The target was a glutaredoxin-like domain from Psychrobacter: MHNNSIEVLRARVIAASPNLNTTENSNQWWLLGTSGCHLCDIAEQILAQFQSVQPITYQNVDIADFDEALMMDFATSIPVILTPSQRLNYPFSVMDLQQLLTS

Starting nanobody, numbered sequentially along the chain: QVQLVESGGGLVQPGGSLRLSCAASGRTFTFEDSVWNAWFRQAPGQGLEAVATILISLDRTYYADSVKGRFTISRDNSKNTLYLQMNSLRAEDTAVYYCAARDSYSPSSLYWGQGTLVTVSS

Modelled complex:
Amino acid sequence: MHNNSIEVLRARVIAASPNLNTTENSNQWWLLGTSGCHLCDIAEQILAQFQSVQPITYQNVDIADFDEALMMDFATSIPVILTPSQRLNYPFSVMDLQQLLTS
Amino acid sequence: QVQLVESGGGLVQPGGSLRLSCAASGRTFTFEDSVWNAWFRQAPGQGLEAVATILISLDRTYYADSVKGRFTISRDNSKNTLYLQMNSLRAEDTAVYYCAARDSYSPSSLYWGQGTLVTVSS
């Protein structure tokens, strides 16, 4: 599961996403999705529920501007939560989000 | 019940063409109202590879580098059918091909076909 591929994948996302905040104080959880994606809206609702009990923050990343190779990694998986060490593809629950915190 | 049924596979010589079809049944699912439609393939001893995808909300198609310029994904909404046109076939395209789709109105619903074998061989 986890290996150097997450680090490489995050670097590719950074290169494709000029508005993404990558500073030390930036949110390290990214929600990858796009507008008009009903599942992406559901993922935001799940994250809002989780935020009511855990003080996490996240950034939205719009995949619409990804190049084709990167898009092929994500188009059939969105919404995706990408952390510094893990990738979580939909479907996921608040319990799955809790497990991301413990790693 | 939603079922995806592939057809059109078979044996073809290198350089040949095939068109795969994936018909959707059931009254509650259409390819045009899904999150994405895609073709995947699995060669012997390999993992599953995404070949071609339609991301519905963006109205865009995407291809793996290995097939770009040779394969075309499309759909016919009147027949509720997804297609993969495969041209200039190569031996490395030999695989079981699966159609798949994610339903917008049933967010946990991921539908897969049973697969159709494509063999590219002299």

Every structure and effect described here was predicted, and none was measured.

When S108Y was modeled, the stability of the complex was essentially unaffected. In the binder's CDR3, Ser108 had made no lasting contact, whereas the tyrosine reached target Pro91. That extra packing brought no clear benefit, and the starting design remained the baseline.

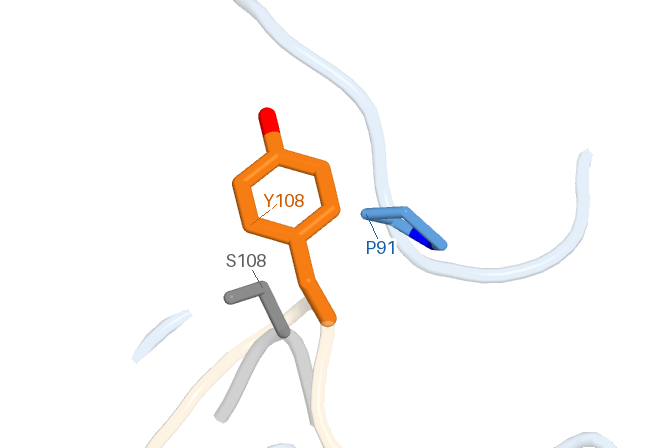
S108Y is shown beside target Pro91, with the old side chain in gray, the new one in orange and the target in blue. Only one of the repeated predictions is pictured each time, with dashes for its possible hydrogen bonds; the text follows the consensus of the predictions, so the two can differ.

S57K seemed to diminish predicted affinity sharply. Ser57 in CDR2 had hydrogen-bonded to the backbone of target Ser35 and rested against Gly36, but with lysine the binder could not be placed reliably. A long, charged side chain probably could not reproduce the close fit of a small hydroxyl against this loop.

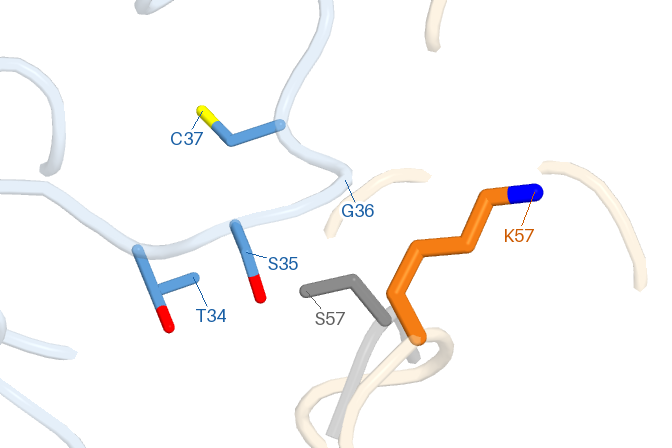
S57K is shown with target Thr34, Ser35, Gly36 and Cys37.

The S109P variant was predicted to bind far less tightly than the baseline. Ser109 in CDR3 had no stable contact with the target, yet the variant had no dependable binding mode. The contacts did not explain this, although proline may have restricted the shape of the loop.

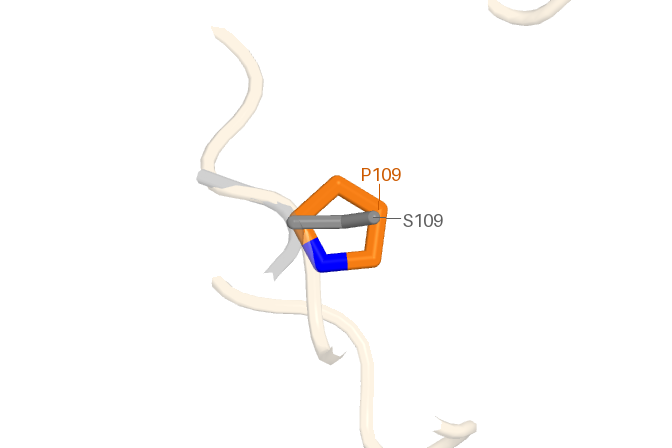
S109P is shown with no target residue near enough to draw.

Once S104E was introduced, the modeled binder became neither clearly tighter nor weaker. Ser104 in CDR3 had only grazed target His38, while glutamate packed against it and hydrogen-bonded to the backbone of His38 and Leu39. The cost of ordering and desolvating a flexible, charged side chain may have offset those bonds. The change was not kept.

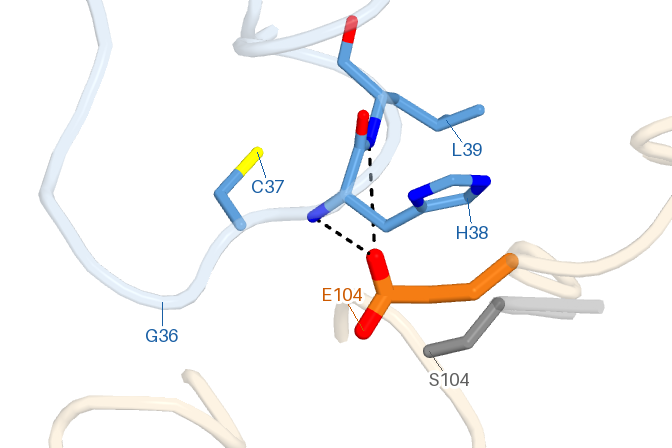
S104E is shown with target Gly36, Cys37, His38 and Leu39.

For W36K, the prediction was greatly weakened binding. Trp36 in CDR1 had both packed against target Thr76 and hydrogen-bonded to its backbone, and no reliable complex emerged without it. Lysine can donate a hydrogen bond, but it presumably could not replace a rigid ring that also supplied a broad packing surface.

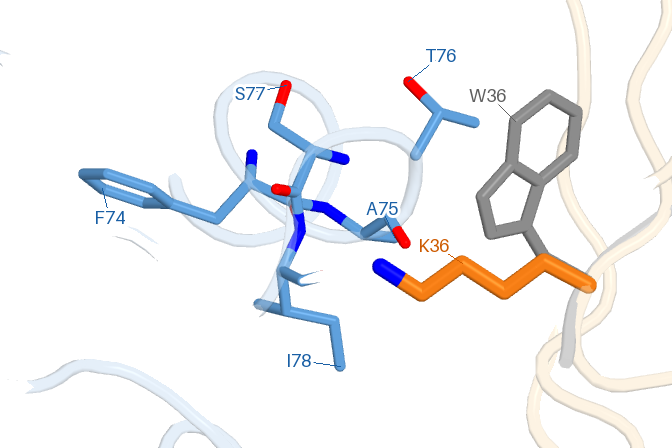
W36K is laid onto the earlier design's pose, beside target Phe74 through Ile78.

Following S57G/Y62H, computed binding was much reduced. In CDR2, glycine removed the hydroxyl next to target Ser35, and histidine replaced a larger ring that had lain against target Glu68, Met71 and Met72. The binder's placement became uncertain, and either change, or both, could have been responsible.

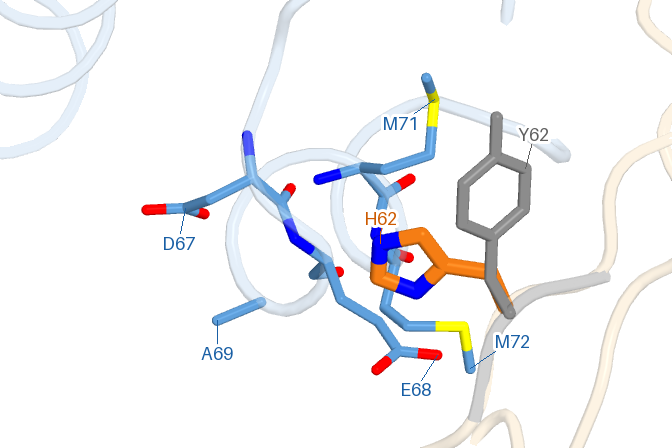
Y62H is laid onto the earlier design's pose, near target Glu68, Met71 and Met72.

When T61N/Y62K was modeled, the complex was strongly destabilized. Binder Thr61 had only brushed target Glu68, whereas Tyr62 had covered that residue and the nearby methionines. No trustworthy arrangement was found for the variant. Loss of aromatic packing was a plausible cause, but the two CDR2 changes were not separated.

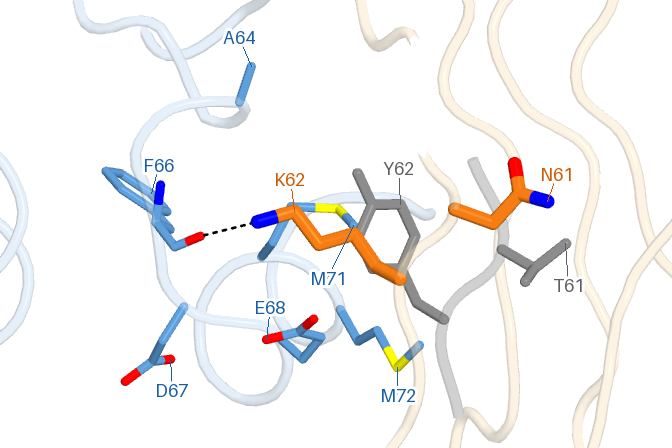
T61N/Y62K is shown with target residues including Ala64, Glu68, Met71 and Met72.

A38G appeared to lower predicted affinity greatly. Ala38 in CDR1 had scarcely touched target Thr76, and glycine made no steady contact, but the whole binder shifted. Its Ser57 lost hold of target Ser35 and Gly36, and its Arg60 lost a hydrogen bond to the backbone of target Ala64, while its Tyr105 came to lie against target His38. The alanine methyl group may have supported the binding loops from within.

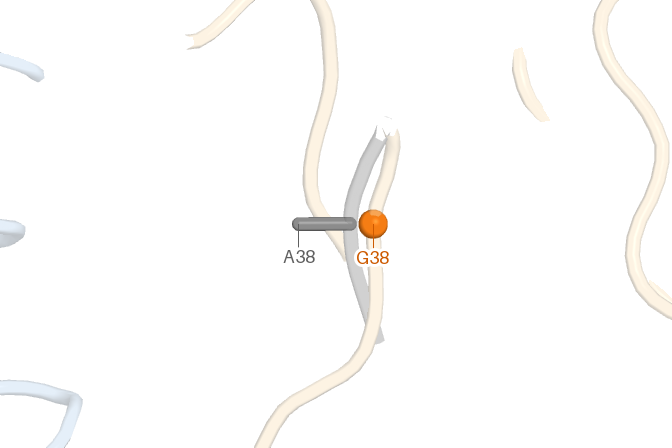
A38G is shown with the old binder laid onto the new pose and no target residue in range.

The T61A variant was predicted to bind more tightly than the baseline, and it became the new baseline. Threonine and alanine at this CDR2 position both made only glancing contact with target Glu68, so the contacts offered no explanation for the gain.

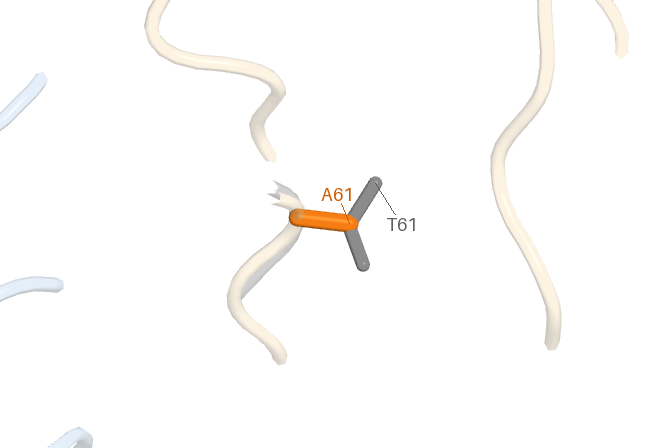
T61A is shown without target residues, none being close enough to draw.

Once S104D was introduced, the nanobody became a tighter binder in the prediction, and the change was carried forward with T61A. Serine had skimmed target His38 and Leu39, whereas aspartate hydrogen-bonded to the backbone of both and packed against His38. These residues begin a helix, where exposed backbone NH groups suit a carboxylate. Glutamate had made similar bonds without a gain, so the shorter side chain may have made them at less cost in flexibility. Elsewhere, binder Val35 and Tyr105 gained packing against target Ile78 and His38, respectively, and binder Leu58 lost contact with target Thr34.

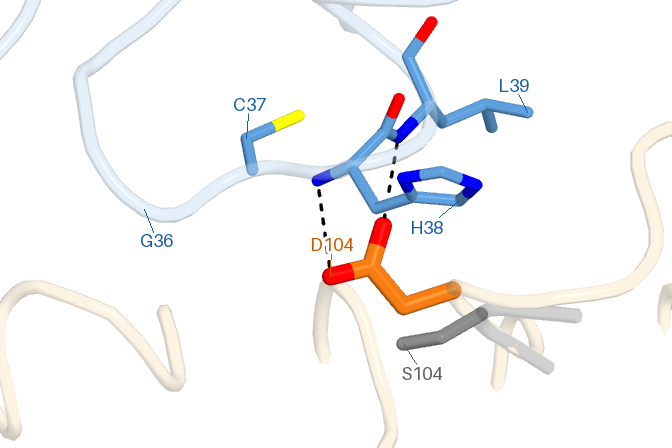
S104D is shown with target Gly36, Cys37, His38 and Leu39.

For T53L/Y62E, the prediction was weaker binding than the baseline. In CDR2, Leu53 exchanged the threonine's contact with target Thr76 for Met72 and Ala75. Binder Glu62 kept the tyrosine's packing partners but brought a negative charge close to target Glu68. Binder Arg60 gained a bond to the backbone of target Ala64, while binder Tyr105 left target His38. Charge repulsion was a likely contributor, though the leucine's share was unknown.

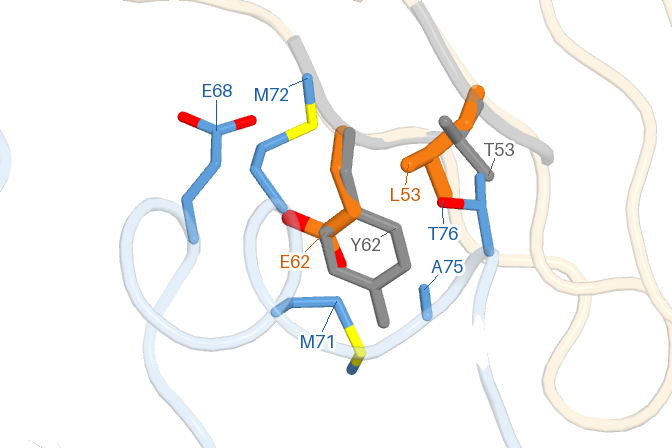
T53L/Y62E is shown with target Glu68, Met71, Met72, Ala75 and Thr76.

Following V35I/S108Y, modeled binding was enhanced, and both changes entered the baseline. Ile35 in CDR1 kept the valine's contacts with target Leu39 and Ile78 and added Cys37. Binder Tyr108, replacing a serine with no regular partner, lay against target His38, Leu39 and Ile42. Target His38 also gained a hydrogen bond with the backbone of binder Asp104 and lost its contact with binder Tyr105. Fuller burial of the hydrophobic surface around target Leu39 probably helped. S108Y alone had been neutral, but in another background and with another contact, so neither change could take sole credit.

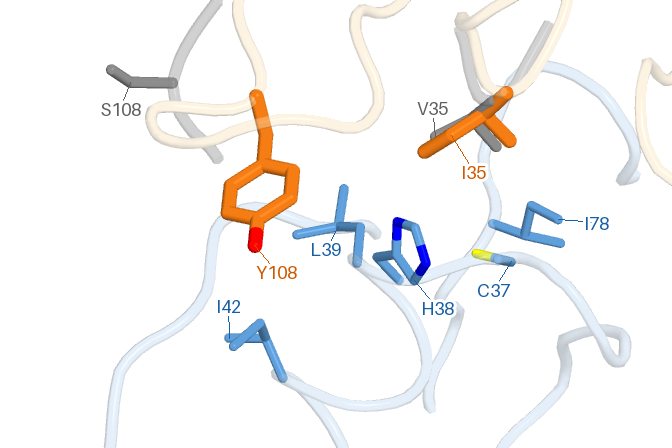
V35I/S108Y is shown with target Cys37, His38, Leu39, Ile42 and Ile78.

When D104L was modeled, the complex was severely destabilized. Binder Asp104 had packed against target Cys37 and His38 and hydrogen-bonded to His38 and Leu39, whereas leucine merely grazed Gly36 and His38. Binder Ile35 also lost target Cys37 and Ile78, and binder Tyr108 lost target His38. Leucine resembles aspartate in shape, which suggested that the carboxylate had anchored this region.

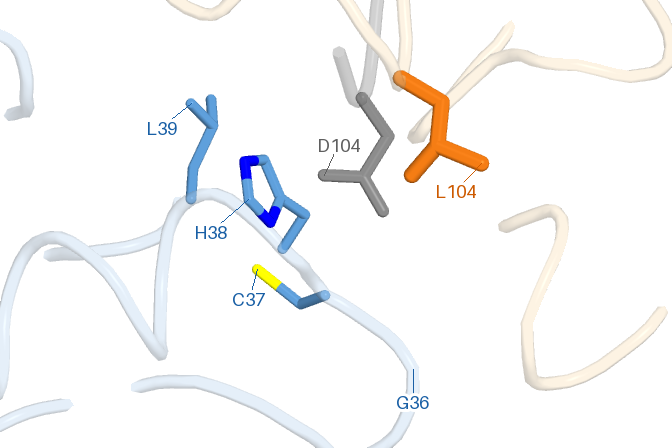
D104L is shown with target Gly36, Cys37, His38 and Leu39.

D104E/L110I seemed to diminish computed affinity. Binder Glu104 kept the bonds to target His38 but lacked the aspartate's bond to the Leu39 backbone and its packing against Cys37. Binder Ile35 also lost target Ile78. Neither residue at CDR3 position 110 made a lasting contact. The longer acid probably fitted less well, although an indirect effect of L110I could not be excluded.

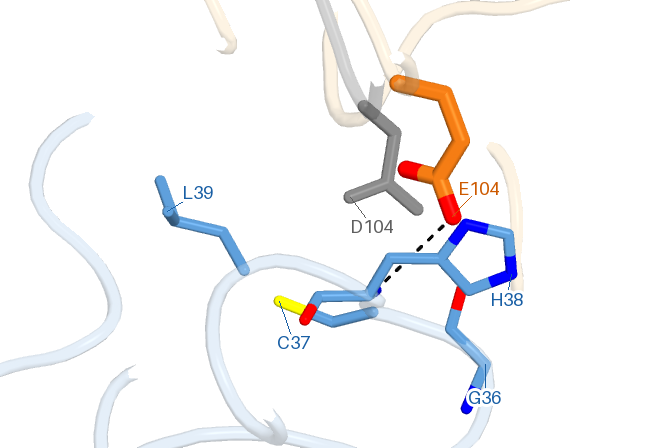
D104E is shown with target Gly36, Cys37, His38 and Leu39.

The I56V variant was predicted to bind about as tightly as the baseline and was not adopted. Neither side chain at this CDR2 position engaged the target consistently, and the loop apparently tolerated the slightly smaller one.

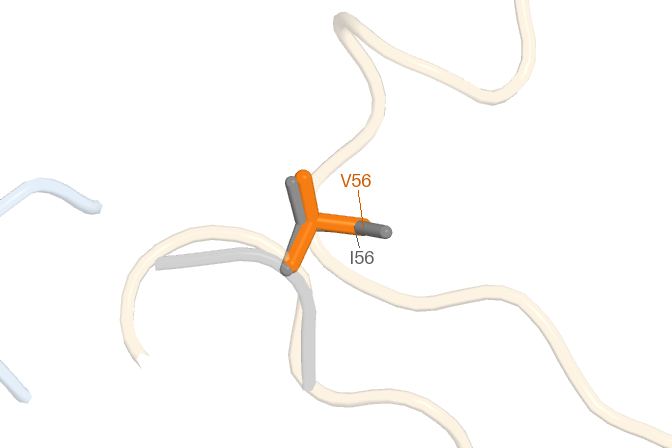
I56V is shown with no target residue in drawing range.

Once L110E was introduced, the modeled binder became far weaker. Neither leucine nor glutamate here held a contact with the target, but binder Asp104 lost its packing against target Cys37 and the bond from its own backbone to target His38. Binder Leu110 may have helped hold CDR3 in shape, a role poorly suited to a charged residue.

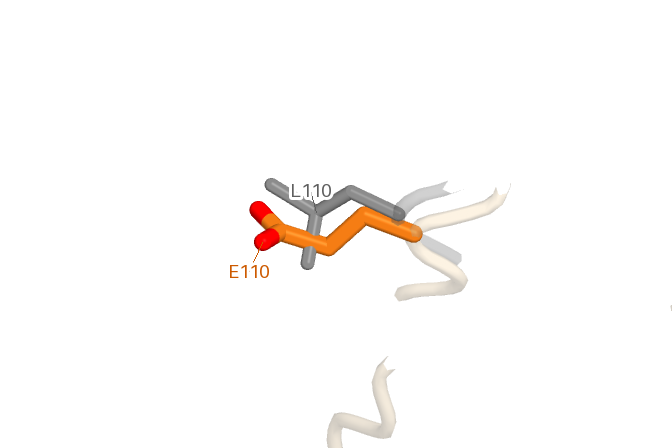
L110E is shown with no target residue close enough to include.

For S57T/R102M, the prediction was much weaker binding than the baseline. Binder Thr57 still rested against target Gly36 but lacked the serine's hydrogen bond to the Ser35 backbone. In CDR3, Met102 packed against target Leu39, where arginine had only brushed Leu39 and Tyr90. Threonine's methyl group may have turned the hydroxyl away, but removing the arginine could also have mattered.

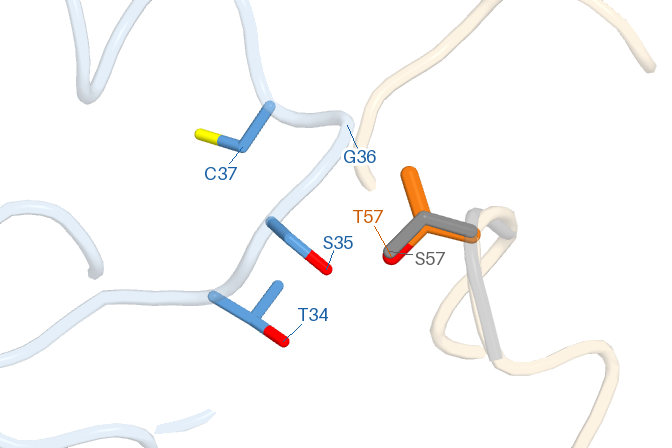
S57T is shown with target Thr34, Ser35, Gly36 and Cys37.

The best design carried V35I/T61A/S104D/S108Y, had a confidently modeled interface and was predicted to bind far better than the starting nanobody: QVQLVESGGGLVQPGGSLRLSCAASGRTFTFEDSIWNAWFRQAPGQGLEAVATILISLDRAYYADSVKGRFTISRDNSKNTLYLQMNSLRAEDTAVYYCAARDDYSPYSLYWGQGTLVTVSS

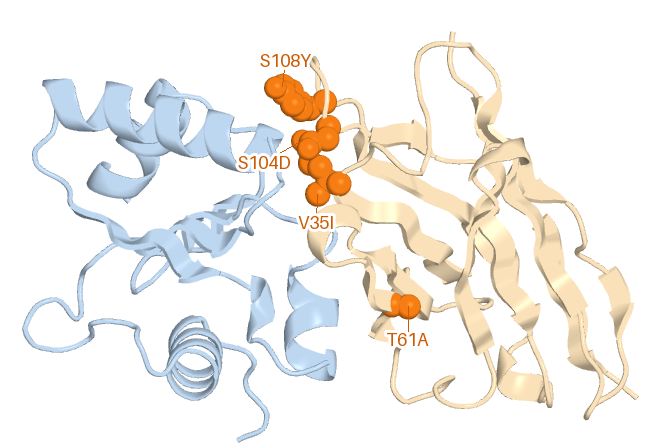
The final complex is shown with the target in pale blue, the binder in pale orange and the side chains changed from the start as orange spheres.

Overall, the predictions favored a binder that paired hydrogen bonds to the target's backbone with hydrophobic packing nearby. At binder position 104 they preferred aspartate, against target His38 and Leu39, over serine or leucine, and glutamate brought no comparable gain. Around it they favored the bulkier pair Ile35 and Tyr108, which together covered target Cys37, His38, Leu39, Ile42 and Ile78. Alanine was preferred to threonine at binder position 61, for no evident reason.

The rest of the favored interface kept its original residues. Binder Trp36 bonded to and packed against target Thr76, supported by binder Phe40 and Thr53, and the small binder Ser57 bonded to the backbone of target Ser35. The aromatic binder Tyr62 covered target Glu68, Met71 and Met72, with Glu68 also held by a salt bridge to binder Lys68 and by the backbone of binder Tyr63. Binder Leu55 and Leu58 added nonpolar packing around target Ile63, Ala64 and Met71.

The predictions disfavored lysine at binder positions 36 and 57, leucine at 104, and every paired change that replaced Ser57 or Tyr62, including one that put an acid beside target Glu68. They also disfavored A38G, S109P and L110E, which suggested preserving residues that may shape the binding loops even where they hardly meet the target.